# Substitutions in a nanobody against a DUF2794 domain-containing protein

Target, a DUF2794 domain-containing protein: MSNVTPFPSQSAQGAKGPVGQTGFDRLELQRIMDLYGRMVAAGHWRDYAIDLGREAAIFSAFRRSAERPEFRIEKRPSLRHRQGMWALIGEAGHVLKRGAELQGILAPVERRLLKIVGD

Starting nanobody, numbered sequentially along the chain: QVQLQESGGGLVQPGGSLRLSCAASGFTVGESVMSWVRQAPGEGREWVSVIAPNSDLTYYVDSVKGRFTIARDNVKNTLYLLMDSLKSDDTAVYYCAKQNKDGGVARRNYWGQGTQVTVSS

Predicted starting complex, target first:
Amino acid sequence: MSNVTPFPSQSAQGAKGPVGQTGFDRLELQRIMDLYGRMVAAGHWRDYAIDLGREAAIFSAFRRSAERPEFRIEKRPSLRHRQGMWALIGEAGHVLKRGAELQGILAPVERRLLKIVGD
Amino acid sequence: QVQLQESGGGLVQPGGSLRLSCAASGFTVGESVMSWVRQAPGEGREWVSVIAPNSDLTYYVDSVKGRFTIARDNVKNTLYLLMDSLKSDDTAVYYCAKQNKDGGVARRNYWGQGTQVTVSS
Repeated sequence: MSNVTPFPSQSAQGAKGPVGQTGFDRLELQRIMDLYGRMVAAGHWRDYAIDLGREAAIFSAFRRSAERPEFRIEKRPSLRHRQGMWALIGEAGHVLKRGAELQGILAPVERRLLKIVGD
Repeated sequence: QVQLQESGGGLVQPGGSLRLSCAASGFTVGESVMSWVRQAPGEGREWVSVIAPNSDLTYYVDSVKGRFTIARDNVKNTLYLLMDSLKSDDTAVYYCAKQNKDGGVARRNYWGQGTQVTVSS
């Protein structure tokens, strides 16, 4: 087994208990990790990072030992009643989709997976 | 420097139980995203379970839900995978992995050497 020692994403995380920390709940993490696992099984993703801060929780997925994630899934509760608390952010840092529901912003990733496994 | 050492694998009959351990050094297990990943011969990697830092937030792949439990002991700085009701499909090398985070730049996880679990009658 060979190991490459990648570095994590840029969020500064103070390790705090559930009370003072933005996080994914169990069902949210389940959906994200299930999709991640399918992308890994398809040979597309190799690594991830999870950043749990006061303002946002971010799941980042990487194709290789690249320094930028291909996608970031961001939960930002302060935006719940504005533009929506969920965002999918692309490799260039642009918001690809924002919305109120996790499933809605995951659609571009699911379409990517369908192309990988269907073709 | 980060090191991960898995142990606790072995040969077990279907229906049996094992506890895998991952002794960690160079970082605090409770402050990192930790995972168990398995790879059966000739197959790709499968993320079996993940545990978030400083919480009981966990993930399990569907095939192991209700049978496997991820846990950590921050005093011993050790990650565990408690495996019950083992099936032949659980046969694999099991790896402990730690999320790597340095200066805001995403990096690959740290991995251990793995421990073999074999479930056969």

None of these binders was made or tested, so every structure and binding effect described here is a prediction.

## 1. Position 104

Predicted binding to the target was preserved under G to Y at position 104. The CDR3 glycine had made no lasting contact, and the tyrosine only grazed target E67. The binder shifted, and its A106 came away from target F62. The large ring apparently found little to rest on, and the starting design remained the baseline.

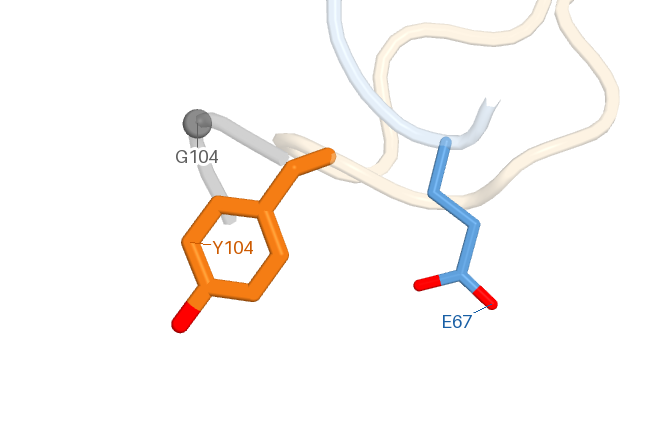
G to Y at position 104 near target E67, with the old side chain in gray, the new one in orange and the target in blue. Here and below, any dashes link polar atoms that lie close in one sampled model; the text follows the consensus of the predictions, so the two can differ.

## 2. Position 101

With K to Y at position 101, the nanobody was predicted to bind worse. This CDR3 lysine had formed a salt bridge with target D51, which a neutral tyrosine cannot reproduce. Losing that pair may have mattered, but the variant could not be placed reliably, leaving the cause uncertain. Lysine was retained.

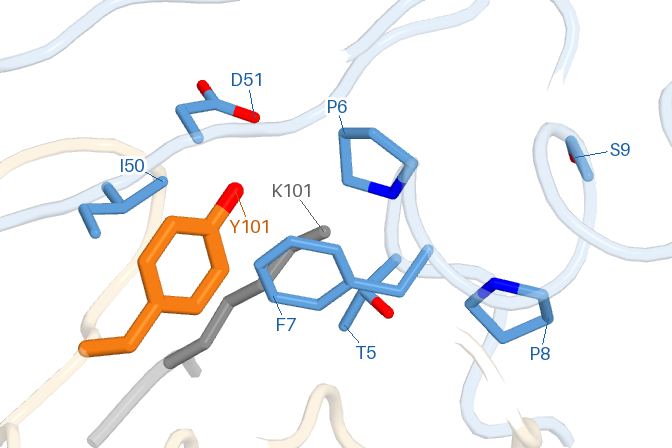
K to Y at position 101, with target T5 through S9, I50 and D51.

## 3. Position 107

In this binder, R to V at position 107 boosted predicted binding. The CDR3 arginine had lacked a steady partner, and valine just reached target S65. As the binder repositioned, its L57 left target F24, its Y59 stopped packing against target D34, and its K101 lost the salt bridge to target D51. That bridge was evidently dispensable here. The contacts did not explain the gain, though a compact nonpolar residue may have suited the loop better. This variant became the baseline.

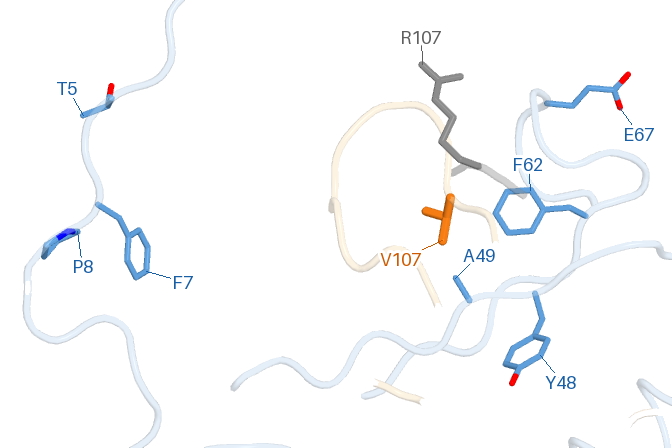
R to V at position 107, with target residues including Y48, A49, F62 and E67.

## 4. Position 108

Carrying R to P at position 108, the binder formed a far weaker predicted interaction than the baseline. The arginine had only brushed target D47 and S65, yet the variant had no dependable binding arrangement. Proline restricts the backbone and removes its amide hydrogen, so a distorted CDR3 seemed a likelier cause than the loss of those light contacts. The substitution was dropped.

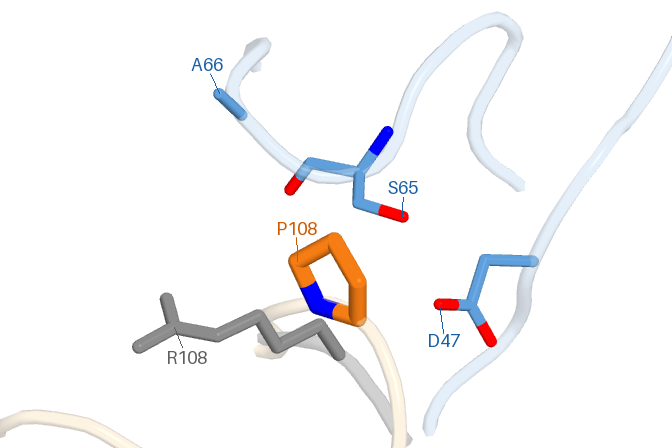
R to P at position 108, overlaid on the earlier complex with target D47, S65 and A66.

## 5. Positions 57, 58, 99 and 106

With L to E at position 57, T to F at 58, Q to W at 99 and A to E at 106, the target was predicted to be engaged far worse than by the baseline. In CDR2, L57 had rested against target R26 and L29, which T58 touched lightly. In CDR3, Q99 had lain against target A49 and I50 and hydrogen-bonded to the I50 backbone, while A106 skimmed target S65 and A66.

No reliable complex emerged. A charge beside nonpolar target L29, or a bulky ring replacing the glutamine amide, could have been costly, but the four effects were inseparable. None was kept.

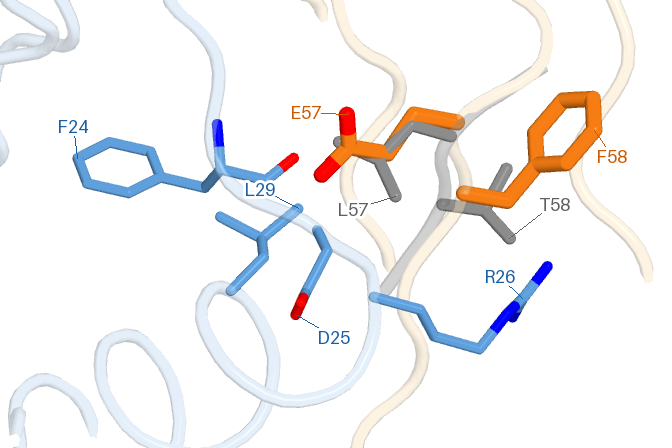
L to E at position 57 and T to F at 58, overlaid on the earlier complex with target F24, D25, R26 and L29.

## 6. Position 103

Adding G to H at position 103 was expected to make binding weaker. Neither residue at this CDR3 site held a contact with the target. The binder moved, gaining a hydrogen bond from its S35 to target Y48, a salt bridge from K101 to target D51, and packing of A106 against target F62. These apparent gains left the decline unexplained, and the baseline stood.

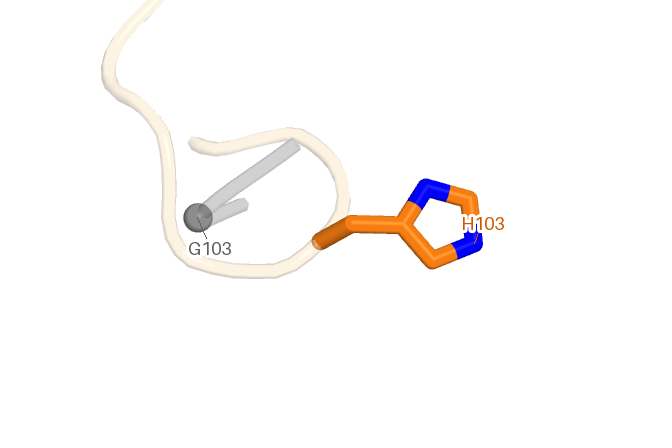
G to H at position 103, with no target residue near enough to be drawn.

## 7. Positions 55, 106, 108 and 109

Predicted binding was severely impaired under S to G at position 55, A to L at 106, R to S at 108 and N to D at 109. S55 in CDR2 had no regular partner, and A106 and R108 in CDR3 had made only glancing contacts, but N109 had hydrogen-bonded to target D47. Removing a positive charge and adding a negative one beside that aspartate plausibly caused repulsion. The variant's position was uncertain, however, and no single substitution could be blamed. All four were discarded.

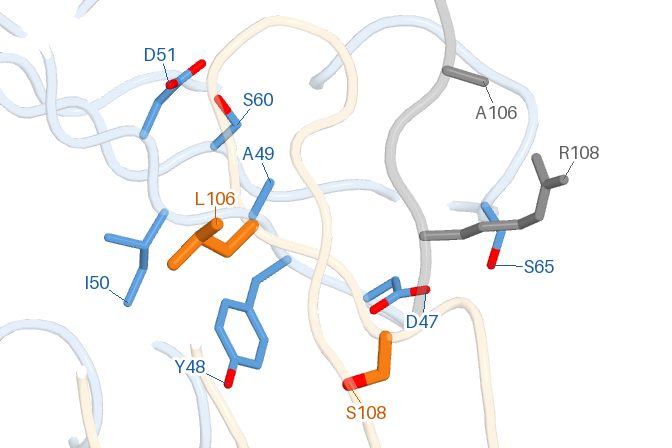
A to L at position 106 and R to S at 108, overlaid on the earlier complex with target D47 through D51, S60 and S65.

## 8. Position 107

With V to S at position 107, the nanobody was predicted to bind far worse. Valine had made only marginal contact with target S65, but serine left the binder without a trustworthy placement. Since valine outperformed both a long charged residue and a small polar one, its nonpolar, branched shape may have supported the conformation of CDR3. Valine stayed.

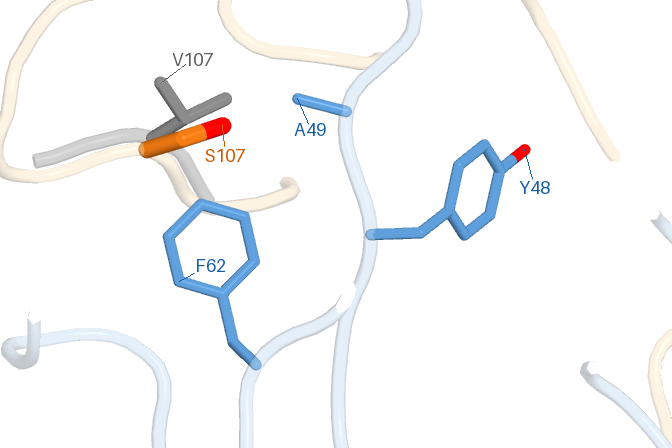
V to S at position 107, overlaid on the earlier complex with target Y48, A49 and F62.

## 9. Positions 35, 54, 58 and 99

In this binder, S to V at position 35, N to Y at 54, T to D at 58 and Q to I at 99 sharply reduced predicted binding. S35 in CDR1 had grazed target Y48; in CDR2, N54 had no stable contact and T58 lay lightly against target R26 and L29. The variant gave no well-defined complex. Isoleucine cannot supply the side-chain hydrogen bond that Q99 made to the backbone of target I50, a possible cause that this combination did not isolate. The baseline was unchanged.

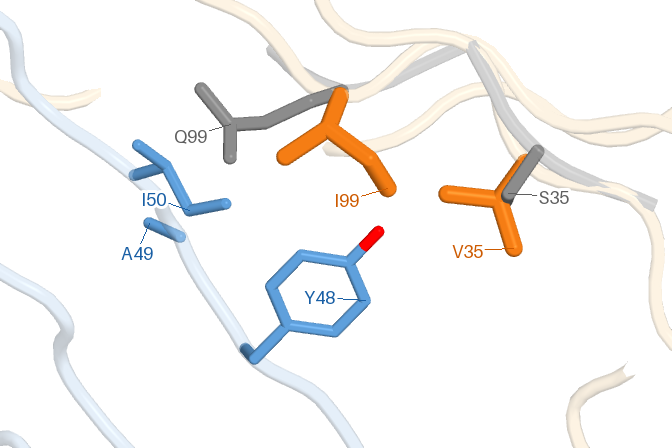
Q to I at position 99 and S to V at 35, overlaid on the earlier complex with target Y48, A49 and I50.

## 10. Position 105

Carrying V to G at position 105, the binder formed a stronger predicted interaction than the baseline. Neither residue consistently touched the target, so contacts offered no explanation. Valine branches next to the backbone and limits its angles; removing it may have let CDR3 settle more comfortably. G105 joined V107 in the baseline.

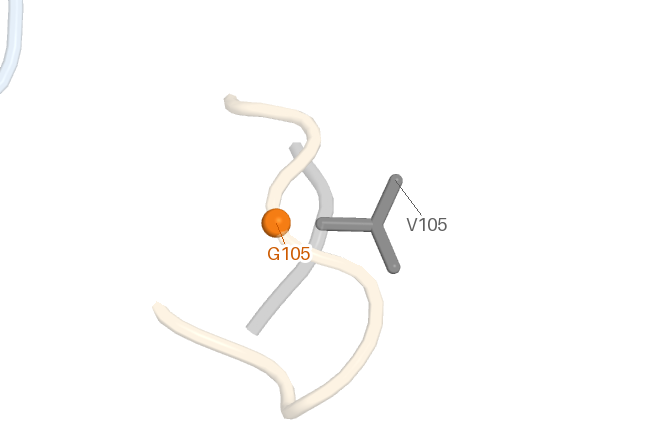
V to G at position 105, with no target residue close enough to show.

## 11. Position 52

With A to S at position 52, the target was predicted to be engaged much worse than by the baseline. Neither side chain at this CDR2 site kept a target contact, although the binder shifted. The contacts did not account for so large a loss; the hydroxyl may have been poorly accommodated in nonpolar surroundings. Serine was not adopted.

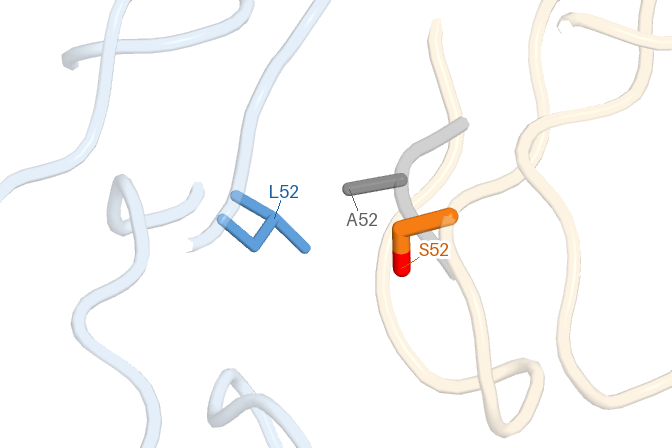
A to S at binder position 52, with target L52.

## 12. Position 108

Adding R to P at position 108, now alongside G105, was expected to make binding far weaker. Arginine had made slight contact with target D47 and A66, and the proline variant again could not be positioned with confidence. The nearby glycine apparently did not relieve the backbone restriction, and arginine remained.

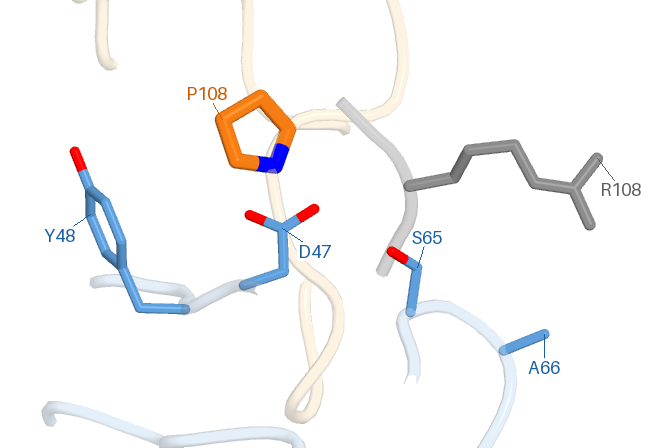
R to P at position 108, overlaid on the earlier complex with target D47, Y48, S65 and A66.

## 13. Positions 30, 52, 103 and 109

Predicted binding was improved under G to R at position 30, A to L at 52, G to H at 103 and N to R at 109. Position 30 in CDR1 still had no steady partner. Binder L52 reached target L29 and I50, adding hydrophobic packing that alanine had lacked. H103, replacing an unengaged glycine, lay against target A49 and D51 and hydrogen-bonded to D51. R109 exchanged the asparagine's hydrogen bond to target D47 for a salt bridge, while also packing against target Y48 and hydrogen-bonding to its backbone.

No substitution could take sole credit. H103 alone had lowered predicted binding in variant 6, where it found no partner, so its new contacts probably depended on other changes. All four entered the baseline.

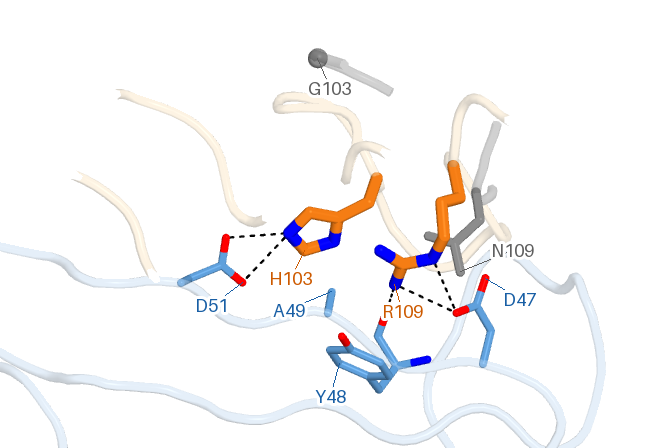
N to R at position 109 and G to H at 103, with target D47, Y48, A49 and D51.

## 14. Position 35

With S to Y at position 35, the nanobody was predicted to bind much worse. Where the CDR1 serine had scarcely met target Y48, tyrosine packed against it and hydrogen-bonded to the backbone of target I50. The binder shifted, however, and its W47, L57 and H103 lost their packing with target Y36, L29 and A49, respectively. The ring seemed to win local contacts by displacing the wider interface. Serine was kept.

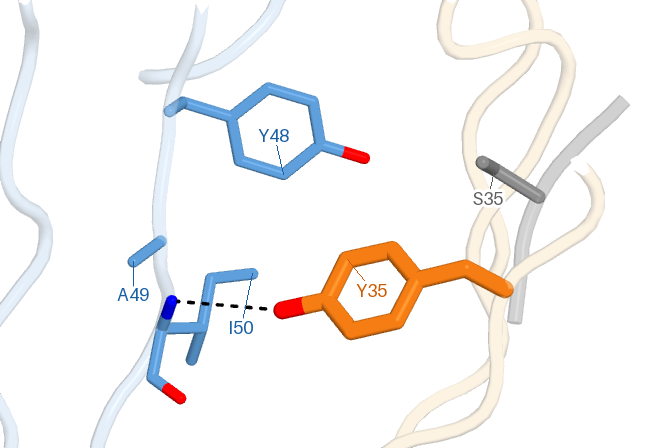
S to Y at position 35, with target Y48, A49 and I50.

## 15. Position 105

In this binder, G to E at position 105 did not appreciably alter predicted binding. Glycine had grazed target E67, whereas glutamate held no contact. Elsewhere, binder W47 gained packing with target V40, and binder V107 met target F62 and formed a backbone-to-backbone hydrogen bond with target S65, without net benefit. Tolerance of glutamate suggested that the earlier gain here came from removing valine more than from a need for glycine. The baseline kept G105.

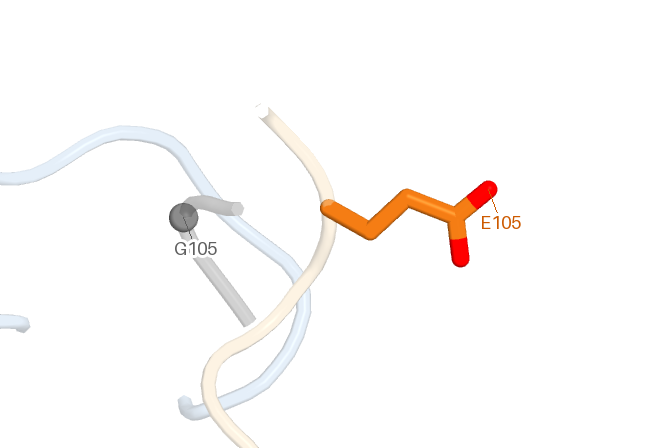
G to E at position 105, with no target residue within drawing range.

## 16. Positions 50, 59, 105 and 109

Carrying V to L at position 50, Y to T at 59, G to I at 105 and R to V at 109, the binder formed a far weaker predicted interaction than the baseline. In CDR2, L50 packed against target L29, M33 and Y48, where valine had only brushed the last two. T59 retained target L29 and M33 but lost the tyrosine's packing with Q30 and hydrogen bond to D34. In CDR3, position 105 traded a faint contact with target E67 for one with A66. V109 merely grazed target D47, giving up the salt bridge and both interactions with target Y48.

Binder V33 and W47 gained packing with target I50 and M33, respectively. The extra nonpolar contact apparently could not replace the lost polar pairings, although individual contributions were unresolved. The variant was set aside.

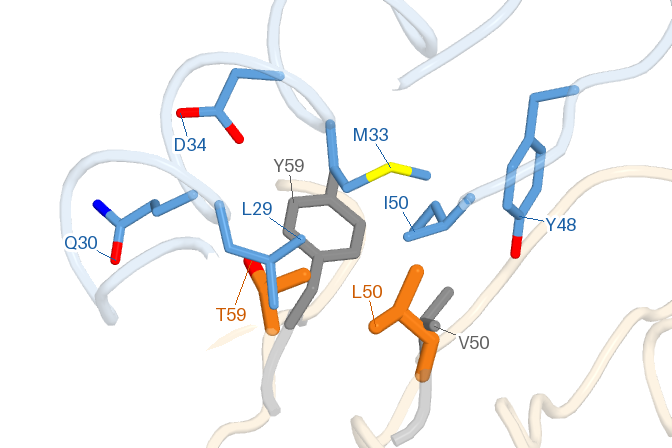
Y to T at position 59 and V to L at 50, with target L29, Q30, M33, D34, Y48 and I50.

## 17. Position 53

With P to Y at position 53, the target was predicted to be engaged about as well as by the baseline. Both CDR2 residues rested against target L52, and tyrosine added a hydrogen bond to its backbone. That bond may only have repaid the cost of displacing water. Proline was retained.

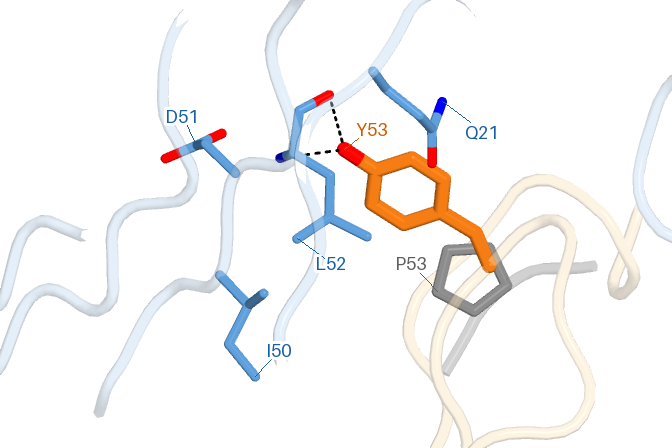
P to Y at position 53, with target Q21, I50, D51 and L52.

## The resulting design and what the predictions favored

The best design was variant 13: QVQLQESGGGLVQPGGSLRLSCAASGFTVRESVMSWVRQAPGEGREWVSVILPNSDLTYYVDSVKGRFTIARDNVKNTLYLLMDSLKSDDTAVYYCAKQNKDHGGAVRRYWGQGTQVTVSS

It carried R30, L52, H103, G105, V107 and R109, and was predicted to bind far better than the starting nanobody, through a confidently modelled interface.

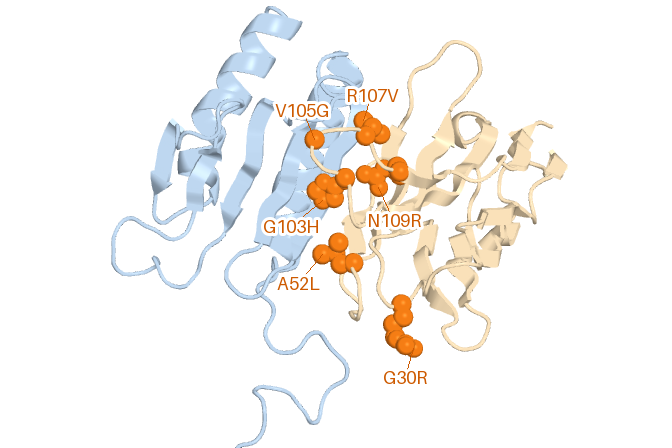
The whole final complex, with the target in pale blue, the binder in pale orange and side chains that differ from the start as orange spheres.

Along the target's helical surface, the predictions favored aromatic and aliphatic side chains. Framework W47 covered target Y36 and the strand residue Y48, while binder L57 lay against target D25, R26 and L29. Binder Y59 combined packing over target L29, Q30 and M33 with a hydrogen bond to D34. Leucine at binder position 52 spanned target L29 and I50, and either proline or tyrosine at 53 served against target L52.

Along the target strand from D47 to D51, they favored side chains that both packed and made polar bonds: glutamine at 99 for the I50 backbone, histidine at 103 for D51, and positively charged arginine at 109 for D47. The support for these residues, as for binder L52, L57 and Y59, came from combined substitutions. Within CDR3, single substitutions favored valine at 107 and glycine or glutamate at 105, despite little direct contact.

The predictions disfavored proline at 108, serine at 52 or 107, tyrosine at 35 or 101, and histidine at 103 without its accompanying changes. They also went against every combination that gave up the polar contacts at 59, 99 or 109, even where nonpolar packing was gained in exchange.